# Substitutions in a nanobody against a Phreatobacter DUF465 protein

The target was a DUF465 domain-containing protein from Phreatobacter.

Target sequence: MAPSDVYHLAELDQMIERLRADLRDISERAASADGNASEERLADMLATQEARLQDLLAKREEILAKAEKGGRDAG

Starting nanobody, numbered sequentially along the chain: QVKLQESGGGLVQPGESLTLSCAVSVRSLSSFQMGWYRQAPGKQREMVASISASFITIYLDSVKGRFTVSRDNTKNTVKLQMNSLKPEDTAIYYCNALRATSDGSSNYWGQGTQVTVSS

The predicted pose of the binder on its target:
């Protein structure tokens, strides 16, 4: 793994962790709601944040795949 | 209406494992975010694990590496595999179903199943 990939991966992991914490909070709030208008807003937030997390996870897998291929080629 | 039924709770020793199961009475589970929550006496209910409709999982930090959530959309079931159980995992565990779509949300709870890890 190249040094730049390590730095980018660490930053990406911080973003992923913050997003997981946000999703946990939104999910807990949505699960506690009693069916009023604020629940519709929480569902939209969940869908949006899940899409962002999915994108970040895909980026992370791409970085790891590139690092493994480069390491294999170097060795 | 959506009904959730938990099973698999019980009394175990520290270090042992349990598998919780949640059967969901729906035509299709595929639109739901499923979650496991727990509440110990005198404590706030907390999310233990969730698994989205697209199979993204989220875990409480203290259970990461020990607990695994999974779902089977063909059987409309959600499971929580709990390994290396500790006394602090003692709680009532609840299954939750949340339809997280842009046209609204629906929120459903099971009755809970007791998990007790002896000290």
């Amino acid at each position: 793994m190249a040094p730049s990939d390590v730095y980018h991966l660490a930053e990406l992991d911080q973003m992923i962790e913050r997003l997981r914490a946000d999703l946990r909070d939104i999910s807990e709030r949505a699960a506690s709601a009693d069916g009023n208008a604020s629940e519709e807003r929480l569902a939209d937030m969940l869908a949006t944040q899940e899409a962002r997390l999915q994108d970040l996870l895909a980026k992370r897998e791409e970085i790891l795949a590139k690092a493994e291929k480069g390491g294999r080629d170097a060795g | 209406q959506v009904k959730l039924q938990e099973s698999g709770g019980g009394l175990v020793q520290p270090g042992e494992s349990l598998t919780l199961s949640c059967a969901v009475s729906v035509r299709s589970l595929s639109s739901f975010q499923m979650g496991w929550y727990r509440q110990a006496p005198g404590k706030q209910r907390e999310m233990v694990a969730s698994i989205s409709a697209s199979f993204i999982t989220i875990y409480l930090d203290s259970v990461k590496g020990r607990f695994t959530v999974s779902r089977d959309n063909t059987k409309n079931t959600v499971k929580l595999q709990m390994n290396s159980l500790k006394p602090e995992d003692t709680a009532i565990y609840y299954c939750n179903a949340l339809r997280a779509t842009s046209d609204g949300s629906s929120n459903y709870w099971g009755q809970g199943t007791q998990v007790t890890v002896s000290s």

All structures and binding outcomes here were predicted, and none was measured.

## F to Y at position 32, S to L at 54, L to V at 98

The binder's F32 (CDR1) had no stable target contact, S54 (CDR2) grazed the target's Q54, and L98 (CDR3) rested against the target's A30. The predicted effect on binding, judged against the starting design, was a reduction. The mutant had no reliable pose, so contacts could not explain the loss.

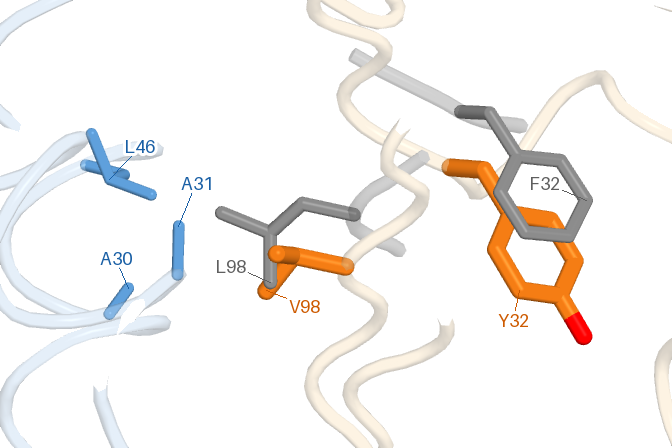
L to V at 98 and F to Y at 32 with target A30, A31 and L46, showing old side chains in gray, new ones in orange and target residues in blue. Only one of the repeated predictions is pictured each time, with dashes for its possible hydrogen bonds; the discussion ignores those that don't recur across predictions.

## Q to N at position 33, I to Q at 56, L to Y at 98

The binder's Q33 (CDR1) hydrogen-bonded to target S27, I56 (CDR2) lay against target L53 and Q54, and L98 met A30. Predicted affinity went down. Again the pose was uncertain. Polar glutamine may have been a poor partner for L53, but any of the substitutions could have been responsible.

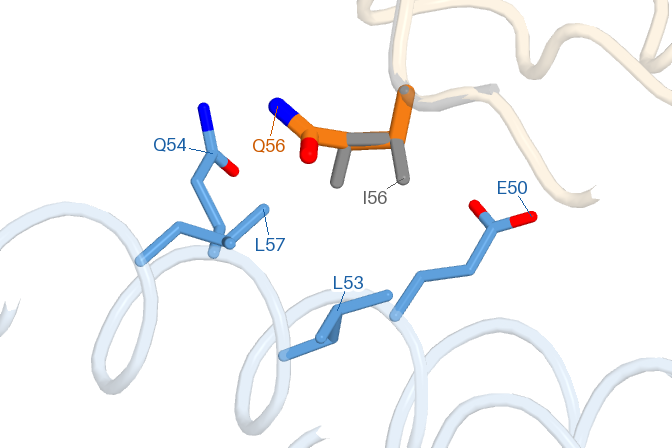
I to Q at 56, overlaid on the earlier pose, with target E50, L53, Q54 and L57.

## I to S at position 58, Y to F at 59

In the binder's CDR2, I58 packed against target L23 and R24, while Y59 only brushed R24. According to the prediction, this mutant bound worse than the starting design. It could not be placed confidently, though small, polar serine plausibly gave up isoleucine's hydrophobic packing.

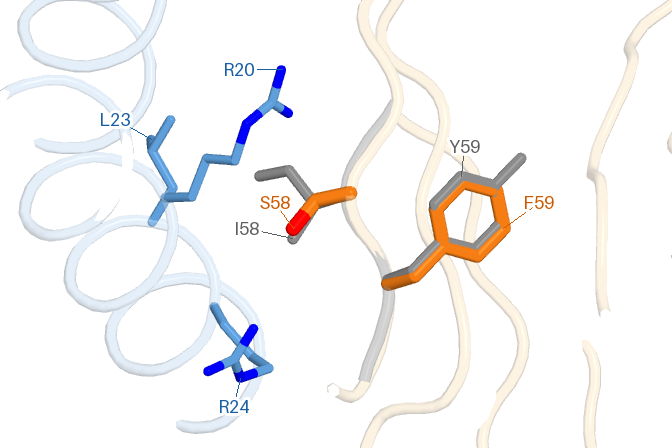
I to S at 58 and Y to F at 59, overlaid on the earlier pose, with target R20, L23 and R24.

## S to E at position 54, N to V at 96

The binder's S54 and N96 (CDR3) made only glancing contact, with target Q54 and A31 respectively. The mutant was expected to lose affinity. With no dependable pose, the cause remained unclear.

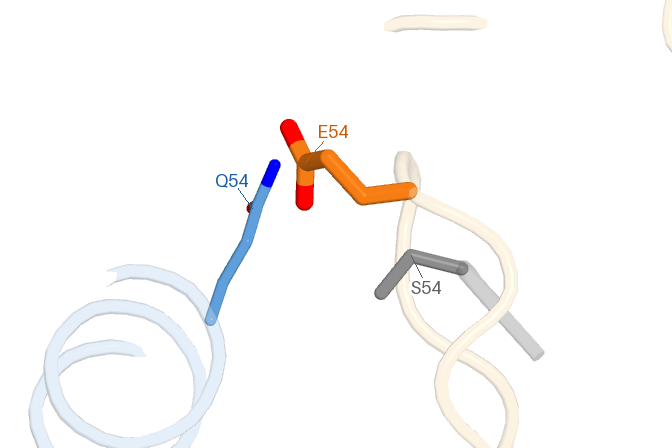
S to E at 54 with target Q54.

## S to L at position 54, I to D at 58, S to N at 102

The binder's S54 grazed target Q54, I58 covered L23 and R24, and S102 (CDR3) skimmed E40 and D44. The modelled effect was weaker binding, so the starting nanobody remained the best design so far. No convincing pose emerged. Aspartate might have paired with R24, but a charge beside the hydrophobic L23 could have been costly.

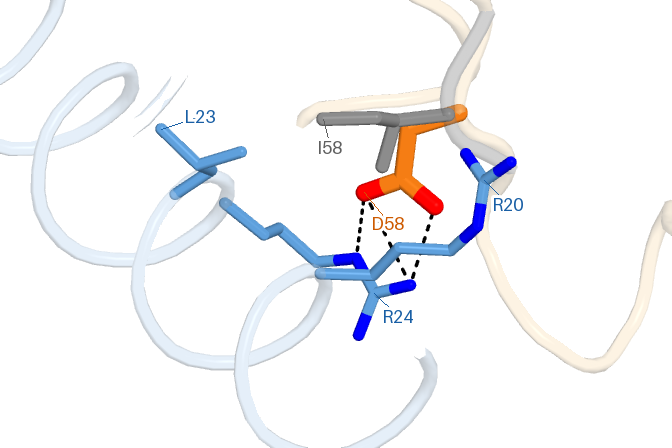
I to D at 58 with target R20, L23 and R24.

## Y to N at position 59, L to F at 98

The binder's Y59 brushed target R24, and L98 packed only against A30. Predicted affinity went up, and this mutant became the best design so far.

F98 kept A30 and also reached target E39, A43 and L46. The binder's N59 made a backbone hydrogen bond with R24, and N107 gained one to the backbone of A30, although M47 lost its packing on S27. The larger ring probably filled space between the target's helices, where alanines left room, but the two substitutions were not tested separately.

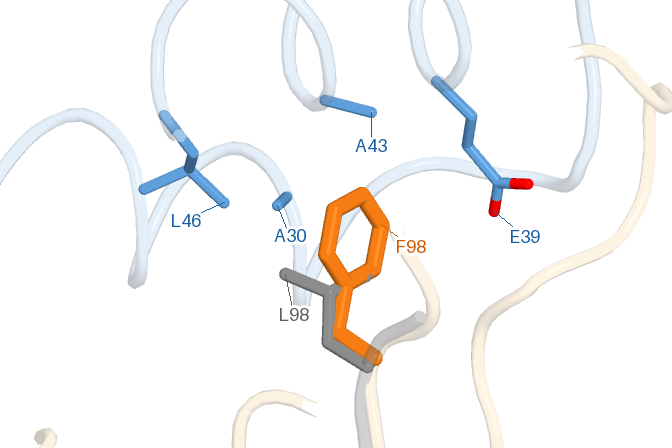
L to F at 98 with target A30, E39, A43 and L46.

## Q to H at position 33, S to Y at 52, S to H at 106

The binder's Q33 hydrogen-bonded to target S27, S52 (CDR2) did the same with E50, and S106 (CDR3) just reached E39. According to the prediction, this mutant bound better than the best design so far, and all three substitutions were carried forward.

Y52 packed against target L23 and E50 and hydrogen-bonded to S27 and the L23 backbone. H33 settled against L46, while H106 packed against E39 and made a backbone hydrogen bond with it. The binder's S54 shifted its hydrogen bonding from target Q54 to E50, and N59 lost its bond to R24. Tyrosine's ring and hydroxyl seemed well suited to bridging the helices, although the gain belonged to the set.

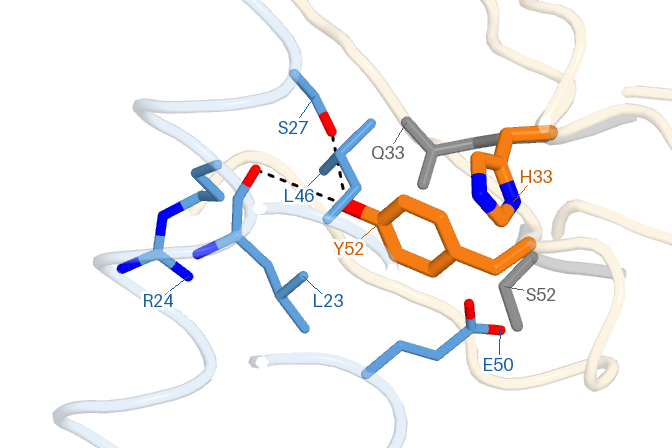
S to Y at 52 and Q to H at 33 with target L23, R24, S27, L46 and E50.

## T to N at position 57, F to I at 98

The binder's T57 (CDR2) made a backbone hydrogen bond with target R20, and F98 lay among A30, E39, A43 and L46. The mutant was expected to lose a great deal of affinity. N57 preserved the bond, whereas I98 retained only A30, like the original leucine. That suggested the ring's reach mattered, though a cost at position 57 could not be excluded.

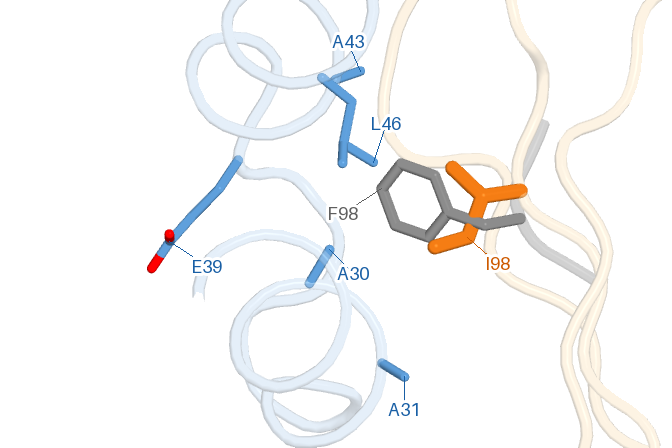
F to I at 98 with target A30, A31, E39, A43 and L46.

## Y to S at position 52, S to G at 54

The binder's Y52 bridged target L23, S27 and E50, while S54 hydrogen-bonded to E50 and packed against E50 and Q54. The predicted effect, judged against the best design so far, was a reduction in binding. S52 offered only hydrogen bonding to E50, and G54 hardly met the target. Trimming both side chains probably loosened CDR2's hold.

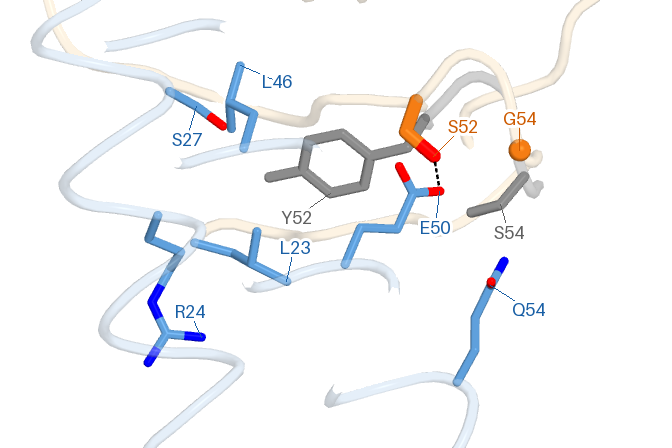
Y to S at 52 and S to G at 54 with target L23, S27, E50 and Q54.

## A to V at position 53, N to L at 59

In the binder's CDR2, A53 grazed target E50 and N59 grazed R24. Computed affinity rose, making this the best design so far. V53 still made little contact, and L59 restored the backbone hydrogen bond with R24. The binder's K64 also came near R24, an unfavorable meeting of positive charges. Contacts explained little here, though the substitutions may have steadied the loop.

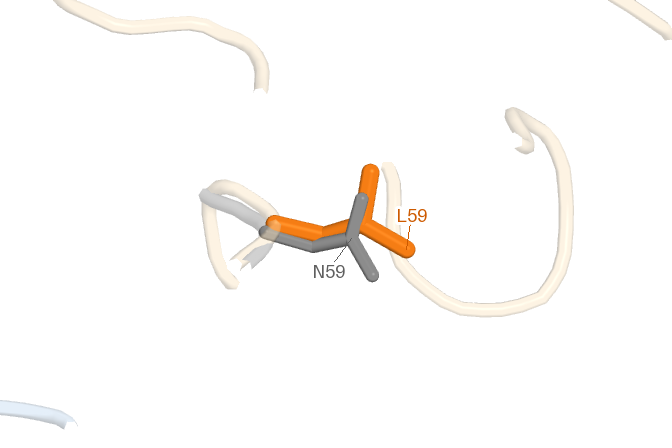
N to L at 59, with no target residue near enough to be drawn.

## I to L at position 56, S to I at 102, S to W at 105

The binder's I56 packed against target L53, Q54 and L57. In CDR3, S102 skimmed E40 and S105 had no lasting contact. According to the prediction, this mutant bound far worse than the best design so far.

L56 exchanged target L57 for E50, I102 made no stable contact, and W105 packed against A30, E39, L42 and A43. The binder's K64 regained a salt bridge with E17, but F98 lost E39 and L59 lost its bond to R24. Tryptophan may have competed for the surface F98 already used, although the contacts did not clearly account for so large a drop.

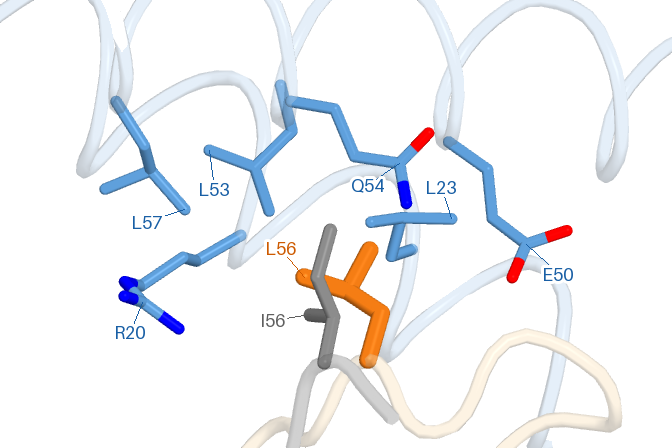
I to L at 56 with target E50, L53, Q54 and L57.

## H to Q at position 33, S to L at 54

The binder's H33 rested on target L46, and S54 bonded to E50 through both side chain and backbone while packing against E50 and Q54. The mutant was expected to lose affinity. Q33 still met L46, and L54 kept the packing and backbone bond. The serine hydroxyl's bond disappeared, but the binder's V53 and I56 gained contacts with E50, leaving no obvious explanation.

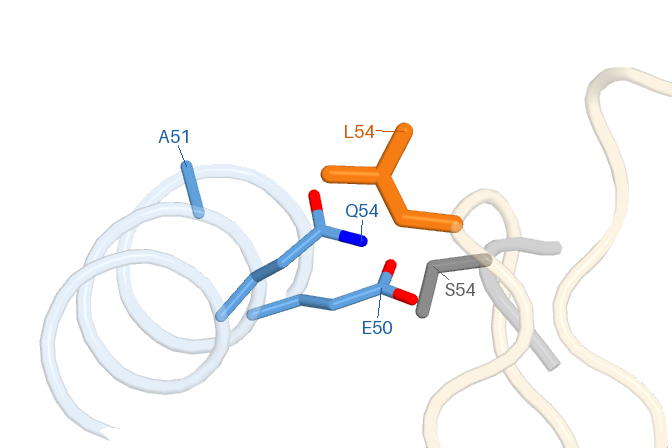
S to L at 54 with target E50, A51 and Q54.

## H to Q at position 33, S to L at 54, I to T at 56

This mutant replaced the same H33 and S54, along with the binder's I56, which lay against target L53, Q54 and L57. The predicted effect, judged against the best design so far, was roughly neutral, and nothing was carried forward.

Q33 and L54 behaved as before. T56 gave up L53 and L57 but hydrogen-bonded to E50 and Q54. Threonine was the only difference from the previous mutant, so it recovered the loss in this background, perhaps by replacing the hydroxyl removed at position 54.

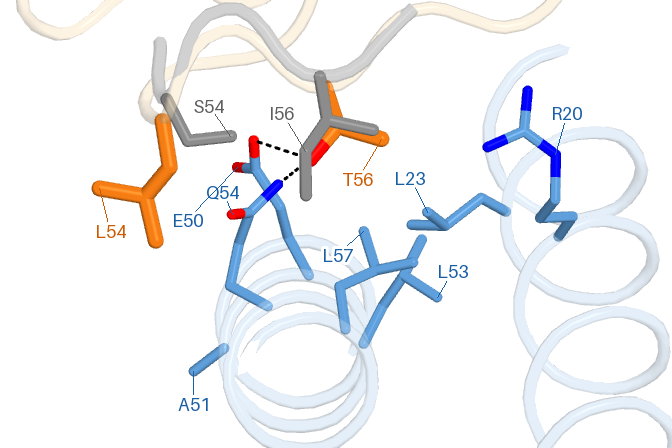
I to T at 56 and S to L at 54 with target E50, L53, Q54 and L57.

## S to L at position 54, D to G at 103, G to H at 104

The binder's S54 engaged target E50 and Q54, while D103 and G104 (CDR3) had no consistent contacts. Predicted affinity stayed about level, so the best design so far stood. L54 again kept the packing and backbone bond, G103 made a backbone hydrogen bond with target E40, and H104 grazed E40. Removing an aspartate near this acidic surface may have offset the lost serine bond, or neither may have mattered much.

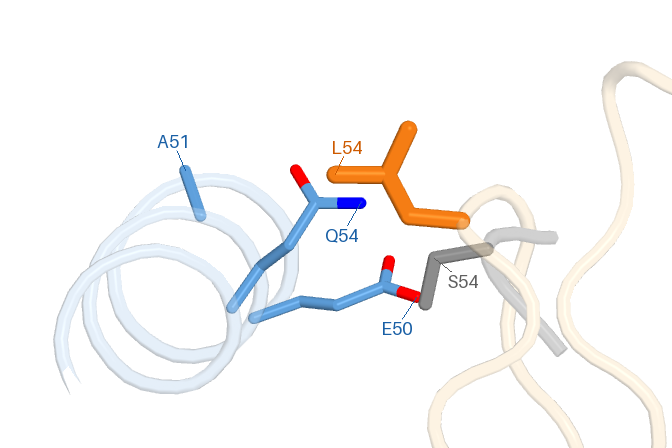
S to L at 54 with target E50, A51 and Q54.

## Y to S at position 52, S to L at 54, H to S at 106

The binder's Y52 spanned target L23, S27 and E50, S54 held E50 and Q54, and H106 now only brushed E39. According to the prediction, this mutant bound far worse than the best design so far.

S52 packed only against E50, L54 only against target Q54, and S106 lost touch. The binder's H33 gained hydrogen bonds to S27 and E50, and S105 to E39, evidently without compensating. Both mutants that removed Y52 lost ground, making it the likeliest cause, though it was never changed alone.

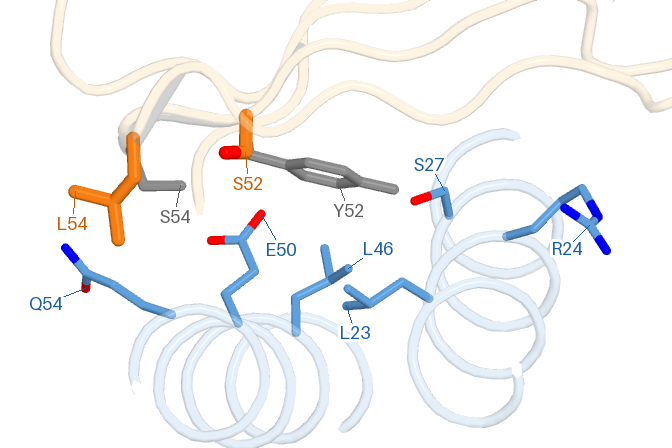
Y to S at 52 and S to L at 54 with target L23, S27, E50 and Q54.

## S to L at position 54, I to T at 56

The binder's S54 bonded to target E50, and I56 covered L53, Q54 and L57. The mutant was expected to keep roughly the affinity of the best design so far, which it did not replace. L54 packed against E50 and Q54, while T56 hydrogen-bonded to both and retained L53. The earlier version with Q33 fared similarly, suggesting that histidine was dispensable alongside this pair.

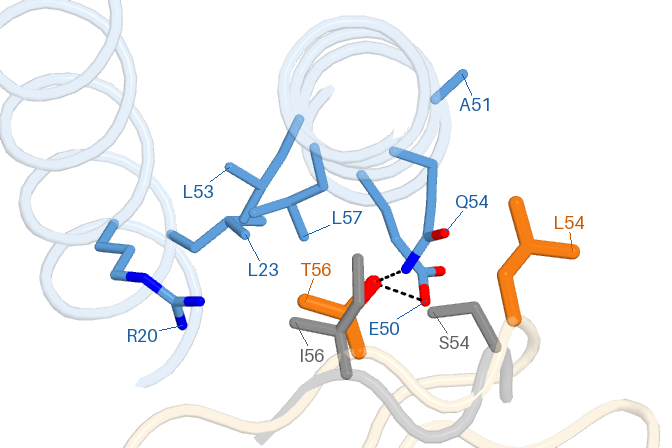
I to T at 56 and S to L at 54 with target E50, L53, Q54 and L57.

## H to Q at position 33, I to T at 56

The binder's H33 touched target L46, and I56 packed along L53, Q54 and L57. The modelled effect was a reduction in binding. Q33 kept L46, but T56 only hydrogen-bonded to Q54, losing the packing without reaching E50. The same substitutions had been neutral with L54 present, so threonine seemed to need that neighbor to sit productively.

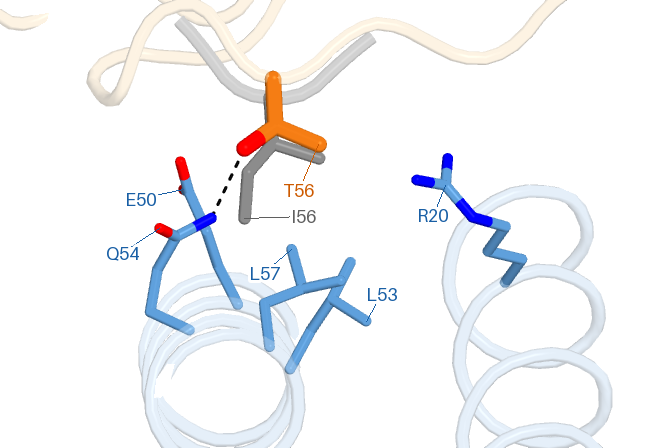
I to T at 56 with target E50, L53, Q54 and L57.

## S to A at position 54, I to Y at 58, S to N at 105

The binder's S54 engaged target E50 and Q54, I58 packed against R20, L23 and R24, and S105 had no persistent contact. Predicted affinity fell. A54 lost the side-chain bond and the packing on Q54, Y58 kept only R24, and N105 stayed clear of the target. The binder's L59 also lost its bond to R24. Tyrosine may have fitted less snugly than isoleucine, though position 54 could share the blame.

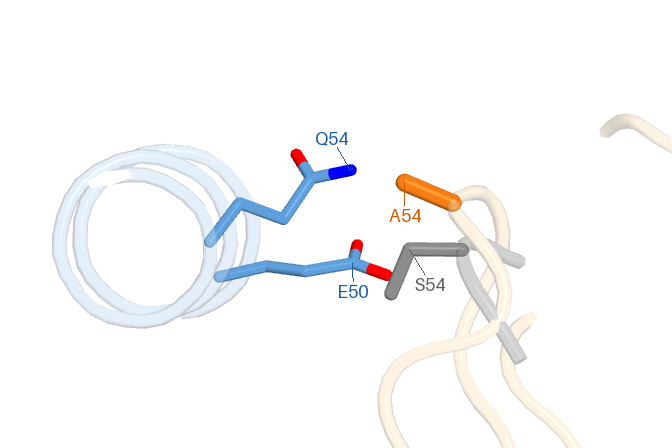
S to A at 54 with target E50 and Q54.

## The final design and what the predictions favored

The best design overall came from A to V at position 53 and N to L at 59. It differed from the start at H33, Y52, V53, L59, F98 and H106 and was predicted to bind far better, with moderate confidence in its interface.

Final sequence: QVKLQESGGGLVQPGESLTLSCAVSVRSLSSFHMGWYRQAPGKQREMVASIYVSFITILLDSVKGRFTVSRDNTKNTVKLQMNSLKPEDTAIYYCNAFRATSDGSHNYWGQGTQVTVSS

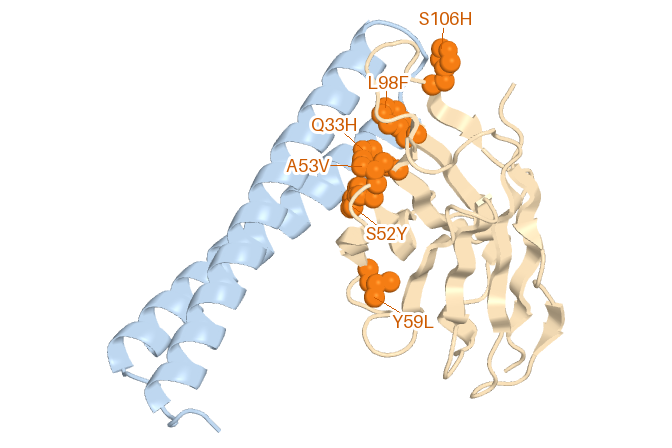
The final complex, with the target in pale blue, the binder in pale orange and side chains that differed from the start as orange spheres.

The predictions favored aromatic residues reaching across the target's helices: phenylalanine at binder position 98 against A30, E39, A43 and L46, and tyrosine at 52 against L23 and E50, with hydrogen bonding to S27. Both attributions were inferred from combined substitutions.

In CDR2, they favored compact, hydrophobic isoleucines at 58, over target R20, L23 and R24, and at 56, over L53, Q54 and L57. Serine at 54 supplied a hydroxyl for E50, although L54 with T56 did about as well. Backbone bonds from binder T57 and L59 held R20 and R24. The binder's Y37, M47, N107 and W109 lined the stretch from R24 to A31, and D61 formed a salt bridge with R24. None of those five was varied.

The predictions disfavored mutants carrying serine at 52, valine or isoleucine at 98, serine, aspartate or tyrosine at 58, or tryptophan at 105 crowding the surface used by F98.